Student: The target is a BON domain-containing protein from Burkholderiales: MSFRTCRFPRLRTLIAAALAGVFTISAKAEGAVLQNWFDDPFLQVSSDMPGCPQPRGPYMTEAERTSEAHSRIERGTSCWLAGACAEPNSYRYDASIAQAVGRQADKEVFNGSSIWLTVQRRFIRAEGCVTDRRQAQAIERWLGGIADVERVIVEVMQGTRDRPPYRTMEAPK

The starting design is a 77-residue minibinder: MTAEEIIKSIDKQDPKNKEEADKFIDQAADRLKKLKKEGDSEESLKEQAELIKIIFMLQELMLEIEYNDHKRKLKEQ

Predicted starting complex, target first:
């Protein structure tokens, strides 16, 4: 594919056609298979609550990957455009962030929890189950201290019995 | 290299993988950095906008390459 065949002018047309096609096609199991299409780091740092449902994290259907591709580029470029990052693609930082977390994971901070982390464009999203609200705050502070992390988003529940505040690997009925 | 020279080089080389596309992204980013240091002439600002467009287009190309590679790996499994 030549670089000159930029697809920006066709985005509106493709979206409209896709929506029309979805409504006219019979109920097929479109995108039931979840993949980590963008190869974003996804790691579990604690597993002390066996009833905690596993988050989807960076896993998504092929249709979701396609619909998010453009906005992913915008999100990955924004730090550099604002002058806050040296790298023009902030996803370049994520492997080093994930490696640092894996090396430095503080067992006392995560003790008793079941927590998964997704690293995307210098953001860490922590999802899972904690023992109490103070642990959620401690996790947020600890992750925020990792080099190159711009933001930490904590979406956890206390215990395992509530409706999780995050999407799970198990598809909702 | 100027934005125009970068575009011509991309068309000639037709980058096929992430490493090749990343090199062009870095060239465009380096050129943009130099232009911002040199000042805000009308010509400079126009080229800066073009370099940003080039970087966005190259990142879209990288995503297409990664998508196609991922699909190929799934077929081989």
């Amino acid at each position: 594919m030549s670089f000159r065949t930029c697809r920006f002018p066709r985005l509106r047309t493709l979206i409209a056609a896709a929506l029309a096609g979805v409504f006219t096609i019979s109920a097929k199991a479109e995108g039931a298979v979840l993949q980590n299409w963008f190869d974003d780091p996804f790691l579990q740092v604690s597993s002390d609550m066996p009833g905690c449902p596993q988050p989807r994290g960076p896993y998504m259907t092929e249709a979701e990957r396609t619909s998010e591709a453009h906005s992913r580029i915008e999100r990955g470029t924004s730090c550099w455009l604002a002058g806050a990052c040296a790298e023009p693609n902030s996803y370049r930082y994520d492997a080093s962030i994930a490696q640092a977390v894996g090396r430095q994971a503080d067992k006392e901070v995560f003790n008793g929890s079941s927590i998964w982390l997704t690293v995307q464009r210098r953001f860490i999203r922590a999802e899972g189950c904690v023992t109490d609200r103070r642990q959620a705050q401690a996790i947020e502070r600890w992750l925020g201290g990792i080099a190159d992390v711009e933001r930490v988003i904590v979406e956890v529940m206390q215990g395992t019995r509530d409706r999780p505040p995050y999407r799970t690997m198990e598809a909702p009925k | 290299m100027t934005a125009e020279e970068i575009i011509k080089s991309i068309d000639k080389q037709d980058p096929k993988n992430k490493e090749e596309a990343d090199k062009f992204i870095d060239q465009a980013a380096d050129r943009l950095k130099k232009l911002k240091k040199e000042g805000d002439s009308e010509e400079s600002l126009k080229e800066q906008a073009e370099l940003i467009k080039i970087i966005f287009m190259l990142q879209e190309l990288m995503l297409e390459i990664e998508y196609n590679d991922h699909k190929r790996k799934l077929k081989e499994q």

Where do they meet?

Tutor: Binder helix 3 runs from target W80 and L81, past I73 and F38, to W37 and E62. Binder helix 2 covers target W80, P88 and R92. Every structure and every effect on binding here is a prediction model's judgment, not a measurement.

Student: What happens with I25V in helix 2, plus Q59E and E64R in helix 3?

Tutor: Together they are predicted to be strongly deleterious. The binder docks differently: V25 leaves target P88, E59 trades a hydrogen bond with target T77 for a salt bridge with target R75, and R64 loses target R7. No single mutation can be blamed.

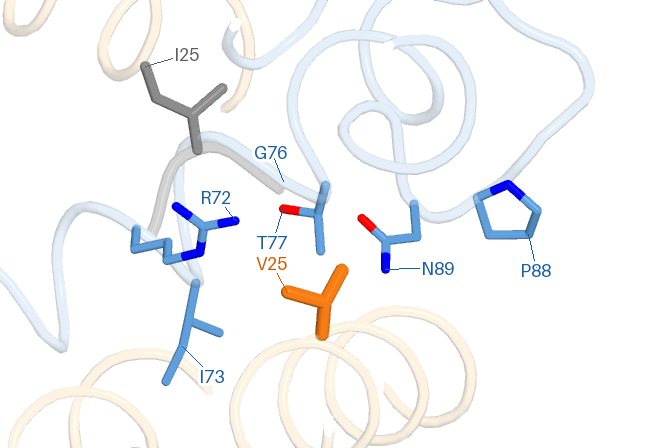
I25V near target I73, G76, P88 and N89, with the old side chain gray, the new one orange and target residues blue. In every panel, a dashed line is a polar contact in that particular model; some don't hold up in repeat predictions, and the text doesn't count them.

Student: And F56K, in helix 3?

Tutor: It is predicted to be neutral. Phenylalanine lies against target I73, E74, T77 and L81. Lysine keeps I73 and forms a salt bridge with E74, which may offset the lost packing. The starting design remains the parent sequence.

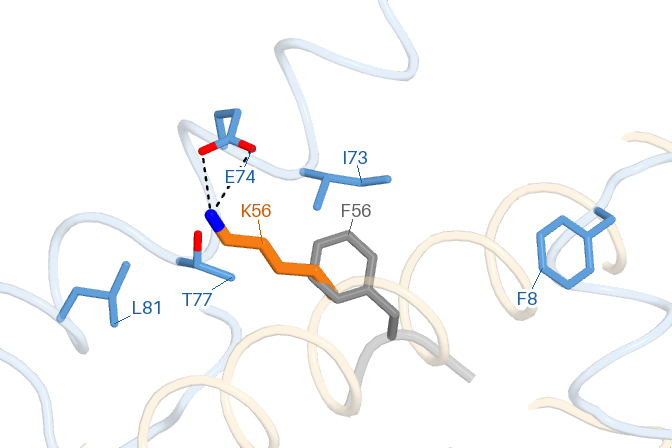
F56K beside target I73, E74, T77 and L81.

Student: What about L63Y, midway along helix 3?

Tutor: This variant is more likely to bind, by the model, and becomes the parent sequence. Tyrosine preserves leucine's packing against target F38, R72 and I73 and the backbone hydrogen bond to target R65. It adds hydrogen bonds to target R72 and N89, suggesting that this spot suits a ring with a polar tip.

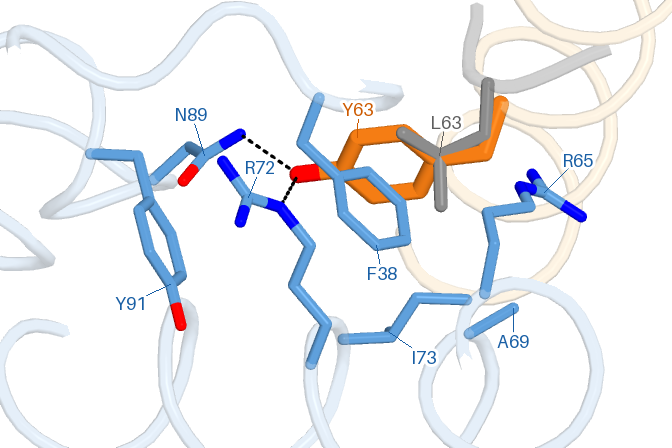
L63Y among target F38, R72, I73 and N89.

Student: Suppose I7F in helix 1 comes with I52R and L74F in helix 3.

Tutor: The prediction is strongly deleterious. F7 still meets target F3, and F74 still meets target Q35, but R52 only grazes target L81, where isoleucine packs. A charge may suit that hydrophobic patch poorly, though this variant doesn't isolate it.

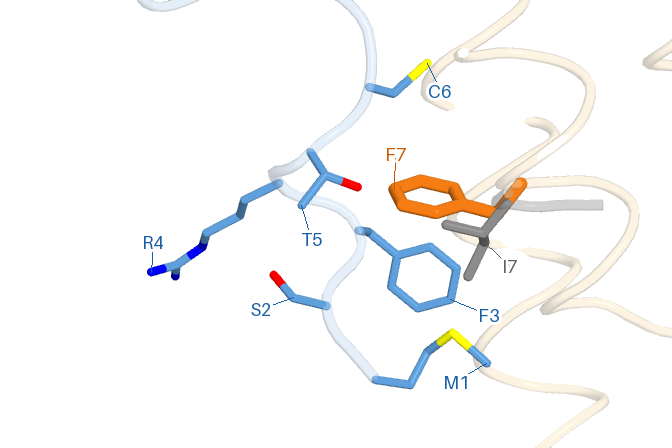
I7F near target M1 and F3.

Student: How does I25F fare alone?

Tutor: By the model, it is much less likely to bind. The ring keeps target P88 and reaches target N89 and R92, while binder I7 loses target F3. The extra bulk may disturb the fit, but the contacts don't clearly explain so large a drop.

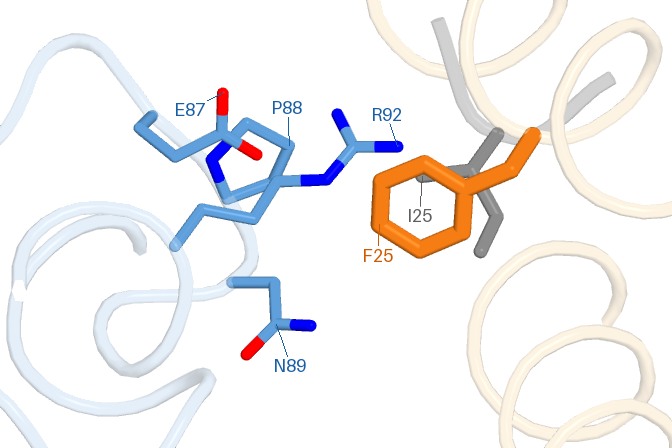
I25F beside target P88, N89 and R92.

Student: What do L32V, Y63E and K71Y do together?

Tutor: They are predicted to be deleterious. The binder shifts, though V32 in helix 2 stays on target W80. E63 lacks tyrosine's hydrogen bonds to target R72 and N89, and Y71 replaces a salt bridge to target E62 with a hydrogen bond while losing target W37. Any of these losses could matter.

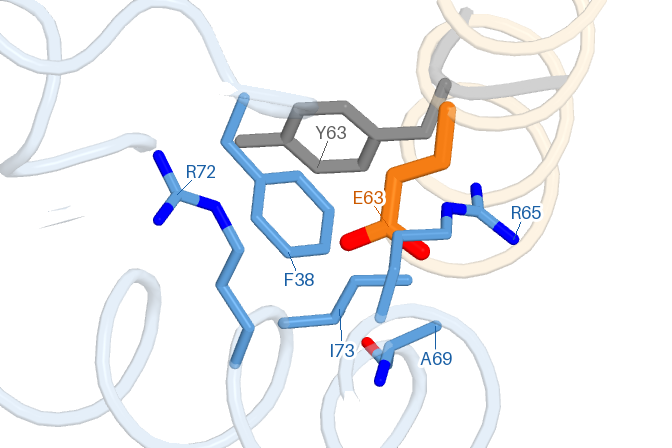
Y63E among target F38, A69, R72 and I73.

Student: And I7F by itself?

Tutor: The model calls it neutral. Position 7 keeps target F3 and exchanges target M1 for F8. That points toward I52R, L74F or the combination as the source of the earlier penalty.

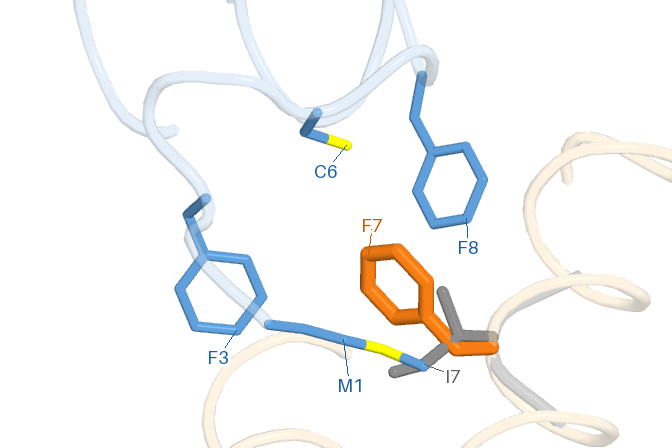
I7F near target M1, F3 and F8.

Student: What about K71Y by itself, late in helix 3?

Tutor: It is predicted to be strongly deleterious. Lysine lays its chain against target W37 and pairs its charge with target E62. Tyrosine does neither, and the binder shifts, taking its A29 off target W80. A long, positive side chain seems to fit here. Why the penalty is milder alongside L32V and Y63E is unclear.

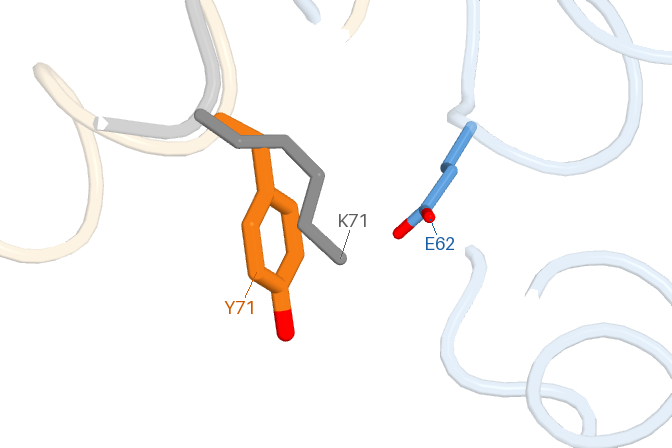
K71Y with target E62.

Student: Take E60D, Y63M and E64L, all in helix 3.

Tutor: That variant is far less likely to bind, by the model. The shorter D60 hardly reaches target I73, and M63 packs without hydrogen bonding to target R72 or N89. L64 finds target M1 as the binder shifts. The losses at 60 and 63 are both plausible causes.

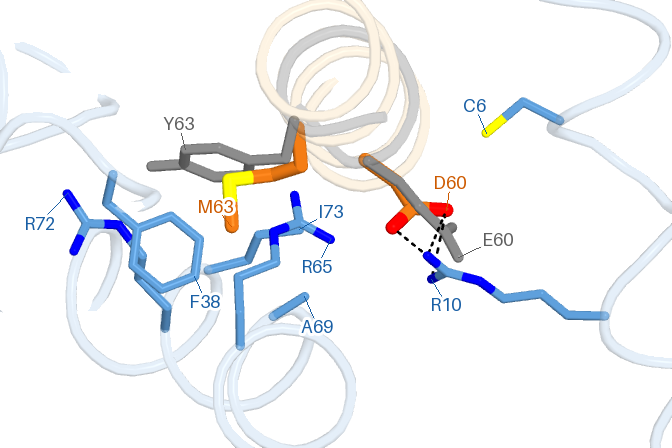
Y63M and E60D near target F38, R72 and I73.

Student: How about I25T, E64F and I65D?

Tutor: Strongly deleterious, the model predicts. The binder sits in a different orientation, with T25 against target G76 and N89 instead of P88. Neither F64 nor D65 holds a lasting contact. This fits a preference for isoleucine at 25, although the companion mutations may contribute.

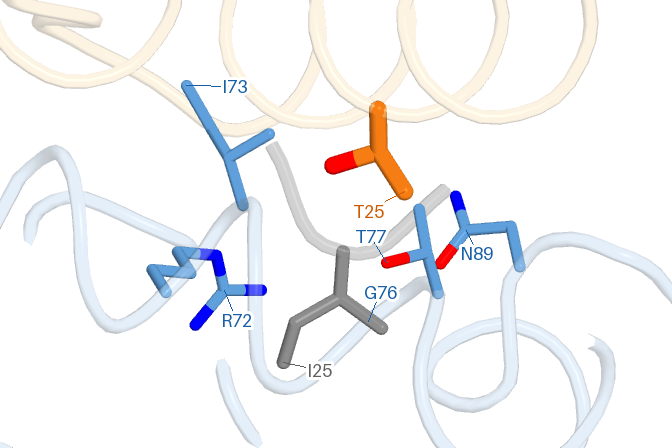
T25 and the original I25 near target I73, G76 and N89.

Student: What of D22E and D30E in helix 2, with F56Y?

Tutor: The set is predicted to be neutral. E22 preserves the salt bridge to target R92, so either acid apparently serves. Position 30 makes no stable contact either way, and Y56 keeps target I73 while giving up target T77 and L81.

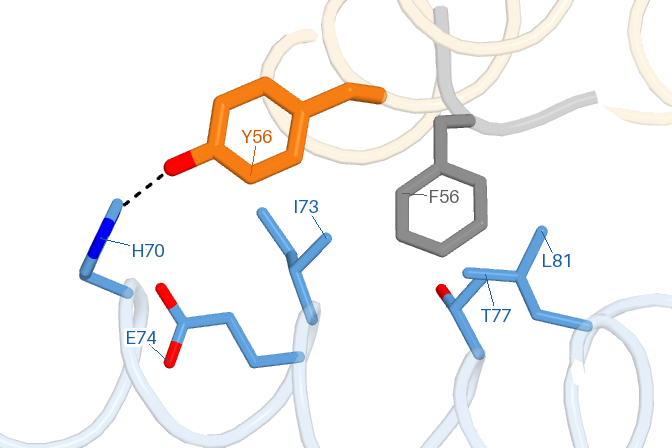
F56Y beside target I73, T77 and L81.

Student: And E50M, I52D and H70K, along helix 3?

Tutor: The model finds this variant less likely to bind. In a shifted arrangement, K70 gains a salt bridge to target D39 but drops histidine's hydrogen bond to target Q35. M50 loses target M1, and D52 only brushes target L81. As with arginine, a charge at 52 may cost useful hydrophobic packing.

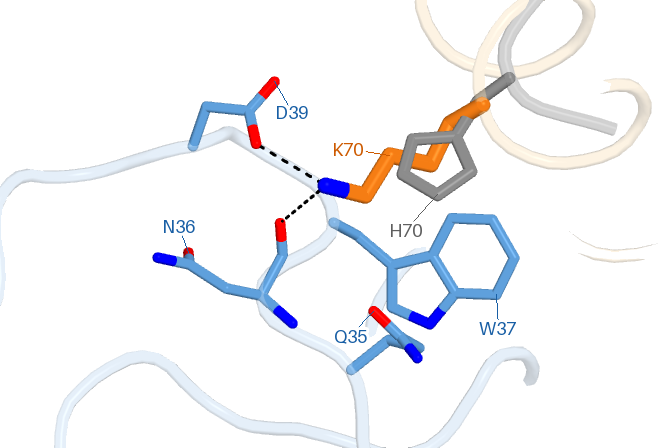
H70K near target Q35, N36, W37 and D39.

Student: What follows from D14G, in a loop, with Y63I and I65V?

Tutor: They are predicted to be deleterious. G14 loses a salt bridge to target R4, and position 65 stays out of the interface. I63 retains packing against target R72 and I73, but loses target F38 and tyrosine's side-chain hydrogen bonds, which may account for part of the decline.

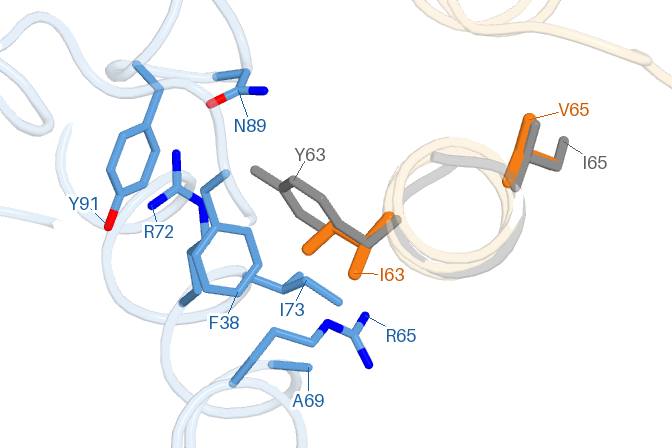
Y63I and I65V with target F38, R72, I73 and N89.

Student: Suppose F56K is combined with E66Q and Y67F.

Tutor: This is predicted to be beneficial, and all three enter the parent sequence. K56 pairs with target E74. Unlike glutamate, Q66 engages target F38, by packing and a hydrogen bond to its backbone, and also hydrogen bonds to target D39. F67 keeps the ring against target W37, E62 and R65 without tyrosine's hydrogen bond. Removing a negative charge near target D39 plausibly helps, but the binder also shifts, and the gain belongs to the set.

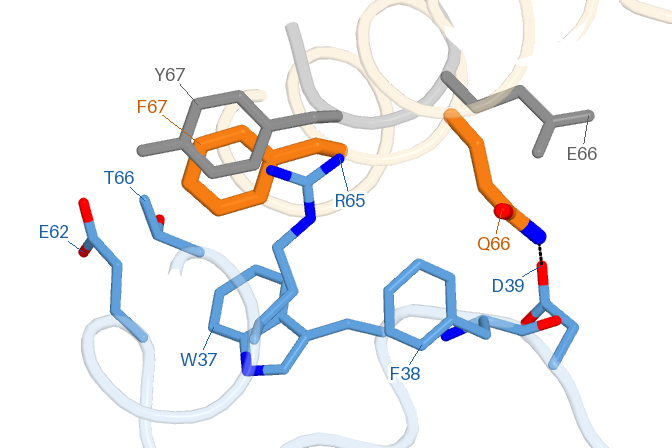
Y67F and E66Q among target W37, F38, D39, E62 and R65.

Student: What about T2S, L32Y and M62Y?

Tutor: By the model, the variant is more likely to bind, so it becomes the parent sequence. Y32 rests on target W80, as leucine does, while S2 near the terminus and Y62 in helix 3 make no persistent contact. Binder Q59 moves its hydrogen bond from the backbone of target P88 to target N89. An aromatic partner may suit the tryptophan, but the contacts leave the cause open.

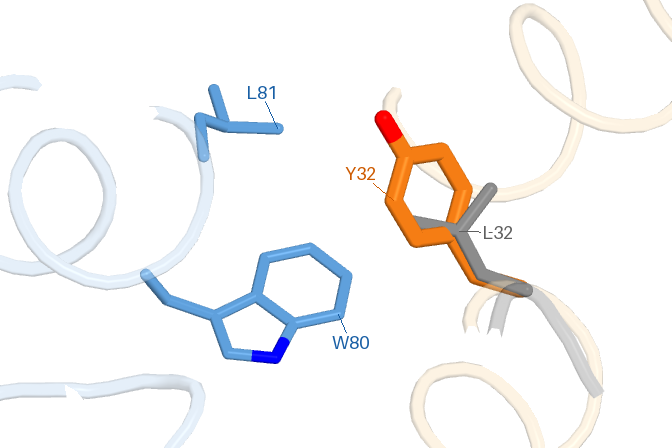
L32Y beside target W80 and L81.

Student: And D26K, E64P and K71G?

Tutor: They are predicted to be strongly deleterious. The model cannot place this binder reliably, so its contacts are unknown. The original residues form salt bridges with target R92, R65 and E62, respectively. The replacements cannot supply those, and proline and glycine also tend to destabilize helices.

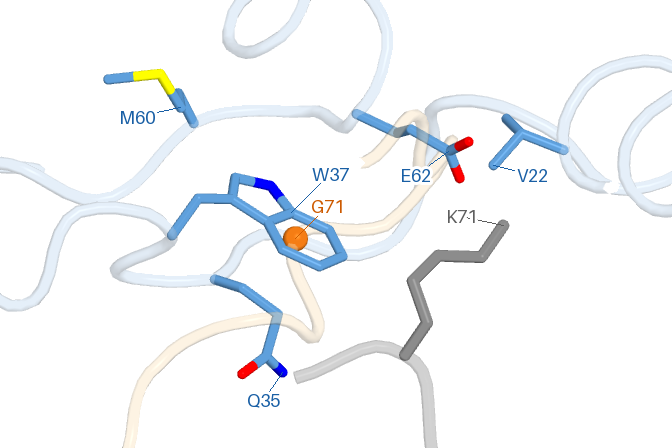
K71G, overlaid on the parent sequence's pose, near target W37 and E62.

Student: How do Y32H, L61V and E64A fare?

Tutor: The predicted effect is neutral, and the parent sequence stays. H32 still lies on target W80. As the binder shifts, A64 gives up the salt bridge to target R65 and meets target I15, while V61 gains target L11 and I15. New hydrophobic contacts may balance lost polar ones.

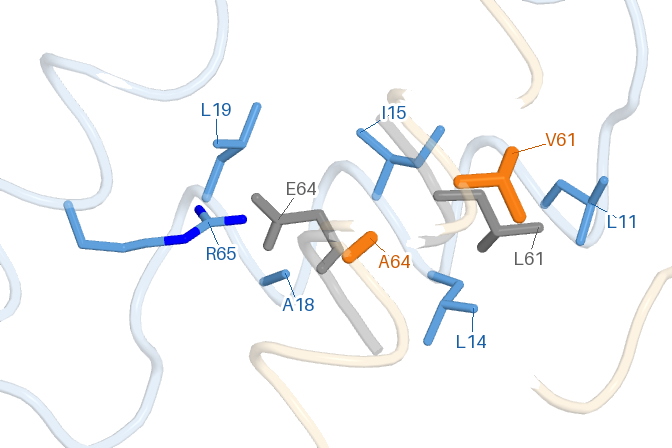
L61V and E64A near target L11, I15 and R65.

Student: What does E60L do?

Tutor: It makes the design much less likely to bind, by the model. Glutamate lies against target I73, whereas leucine finds no stable partner and the binder docks differently. One lost packing contact doesn't readily explain that, but a hydrophobic neighbor evidently doesn't guarantee that a hydrophobic replacement helps.

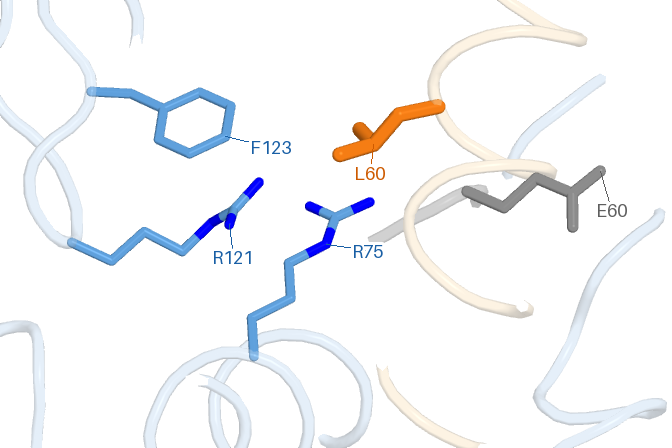
E60L with target R75, R121 and F123.

Student: Which design is best overall?

Tutor: The one carrying T2S, L32Y, F56K, M62Y, L63Y, E66Q and Y67F, which the model finds far more likely to bind than the start: MSAEEIIKSIDKQDPKNKEEADKFIDQAADRYKKLKKEGDSEESLKEQAELIKIIKMLQELYYEIQFNDHKRKLKEQ

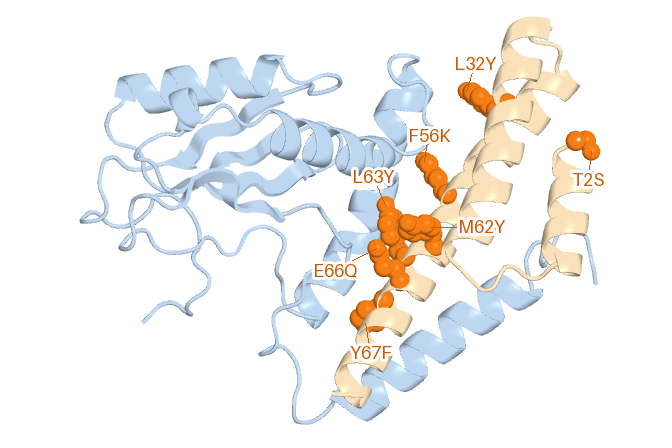
The final complex, with the target pale blue, the binder pale orange and side chains that differ from the start as orange spheres.

Student: So what does this target want from a binder?

Tutor: The predictions favor tyrosine at 63, packing against target F38 and I73 while hydrogen bonding to target R72 and N89. Single mutations also support keeping I25 on target P88, E60 on target I73, and K71 beside target W37 and E62.

Combined mutations give weaker support for a hydrophobic residue at 52 by target L81, an acid at 22 for target R92, a neutral amide at 66 by target D39, and rings at 32 and 67 against target W80 and W37. Position 56 tolerates a ring or lysine.

The predictions disfavor variants that resize residue 25, put a charge at 52, replace E60, Y63 or K71, or bring proline and glycine into helix 3.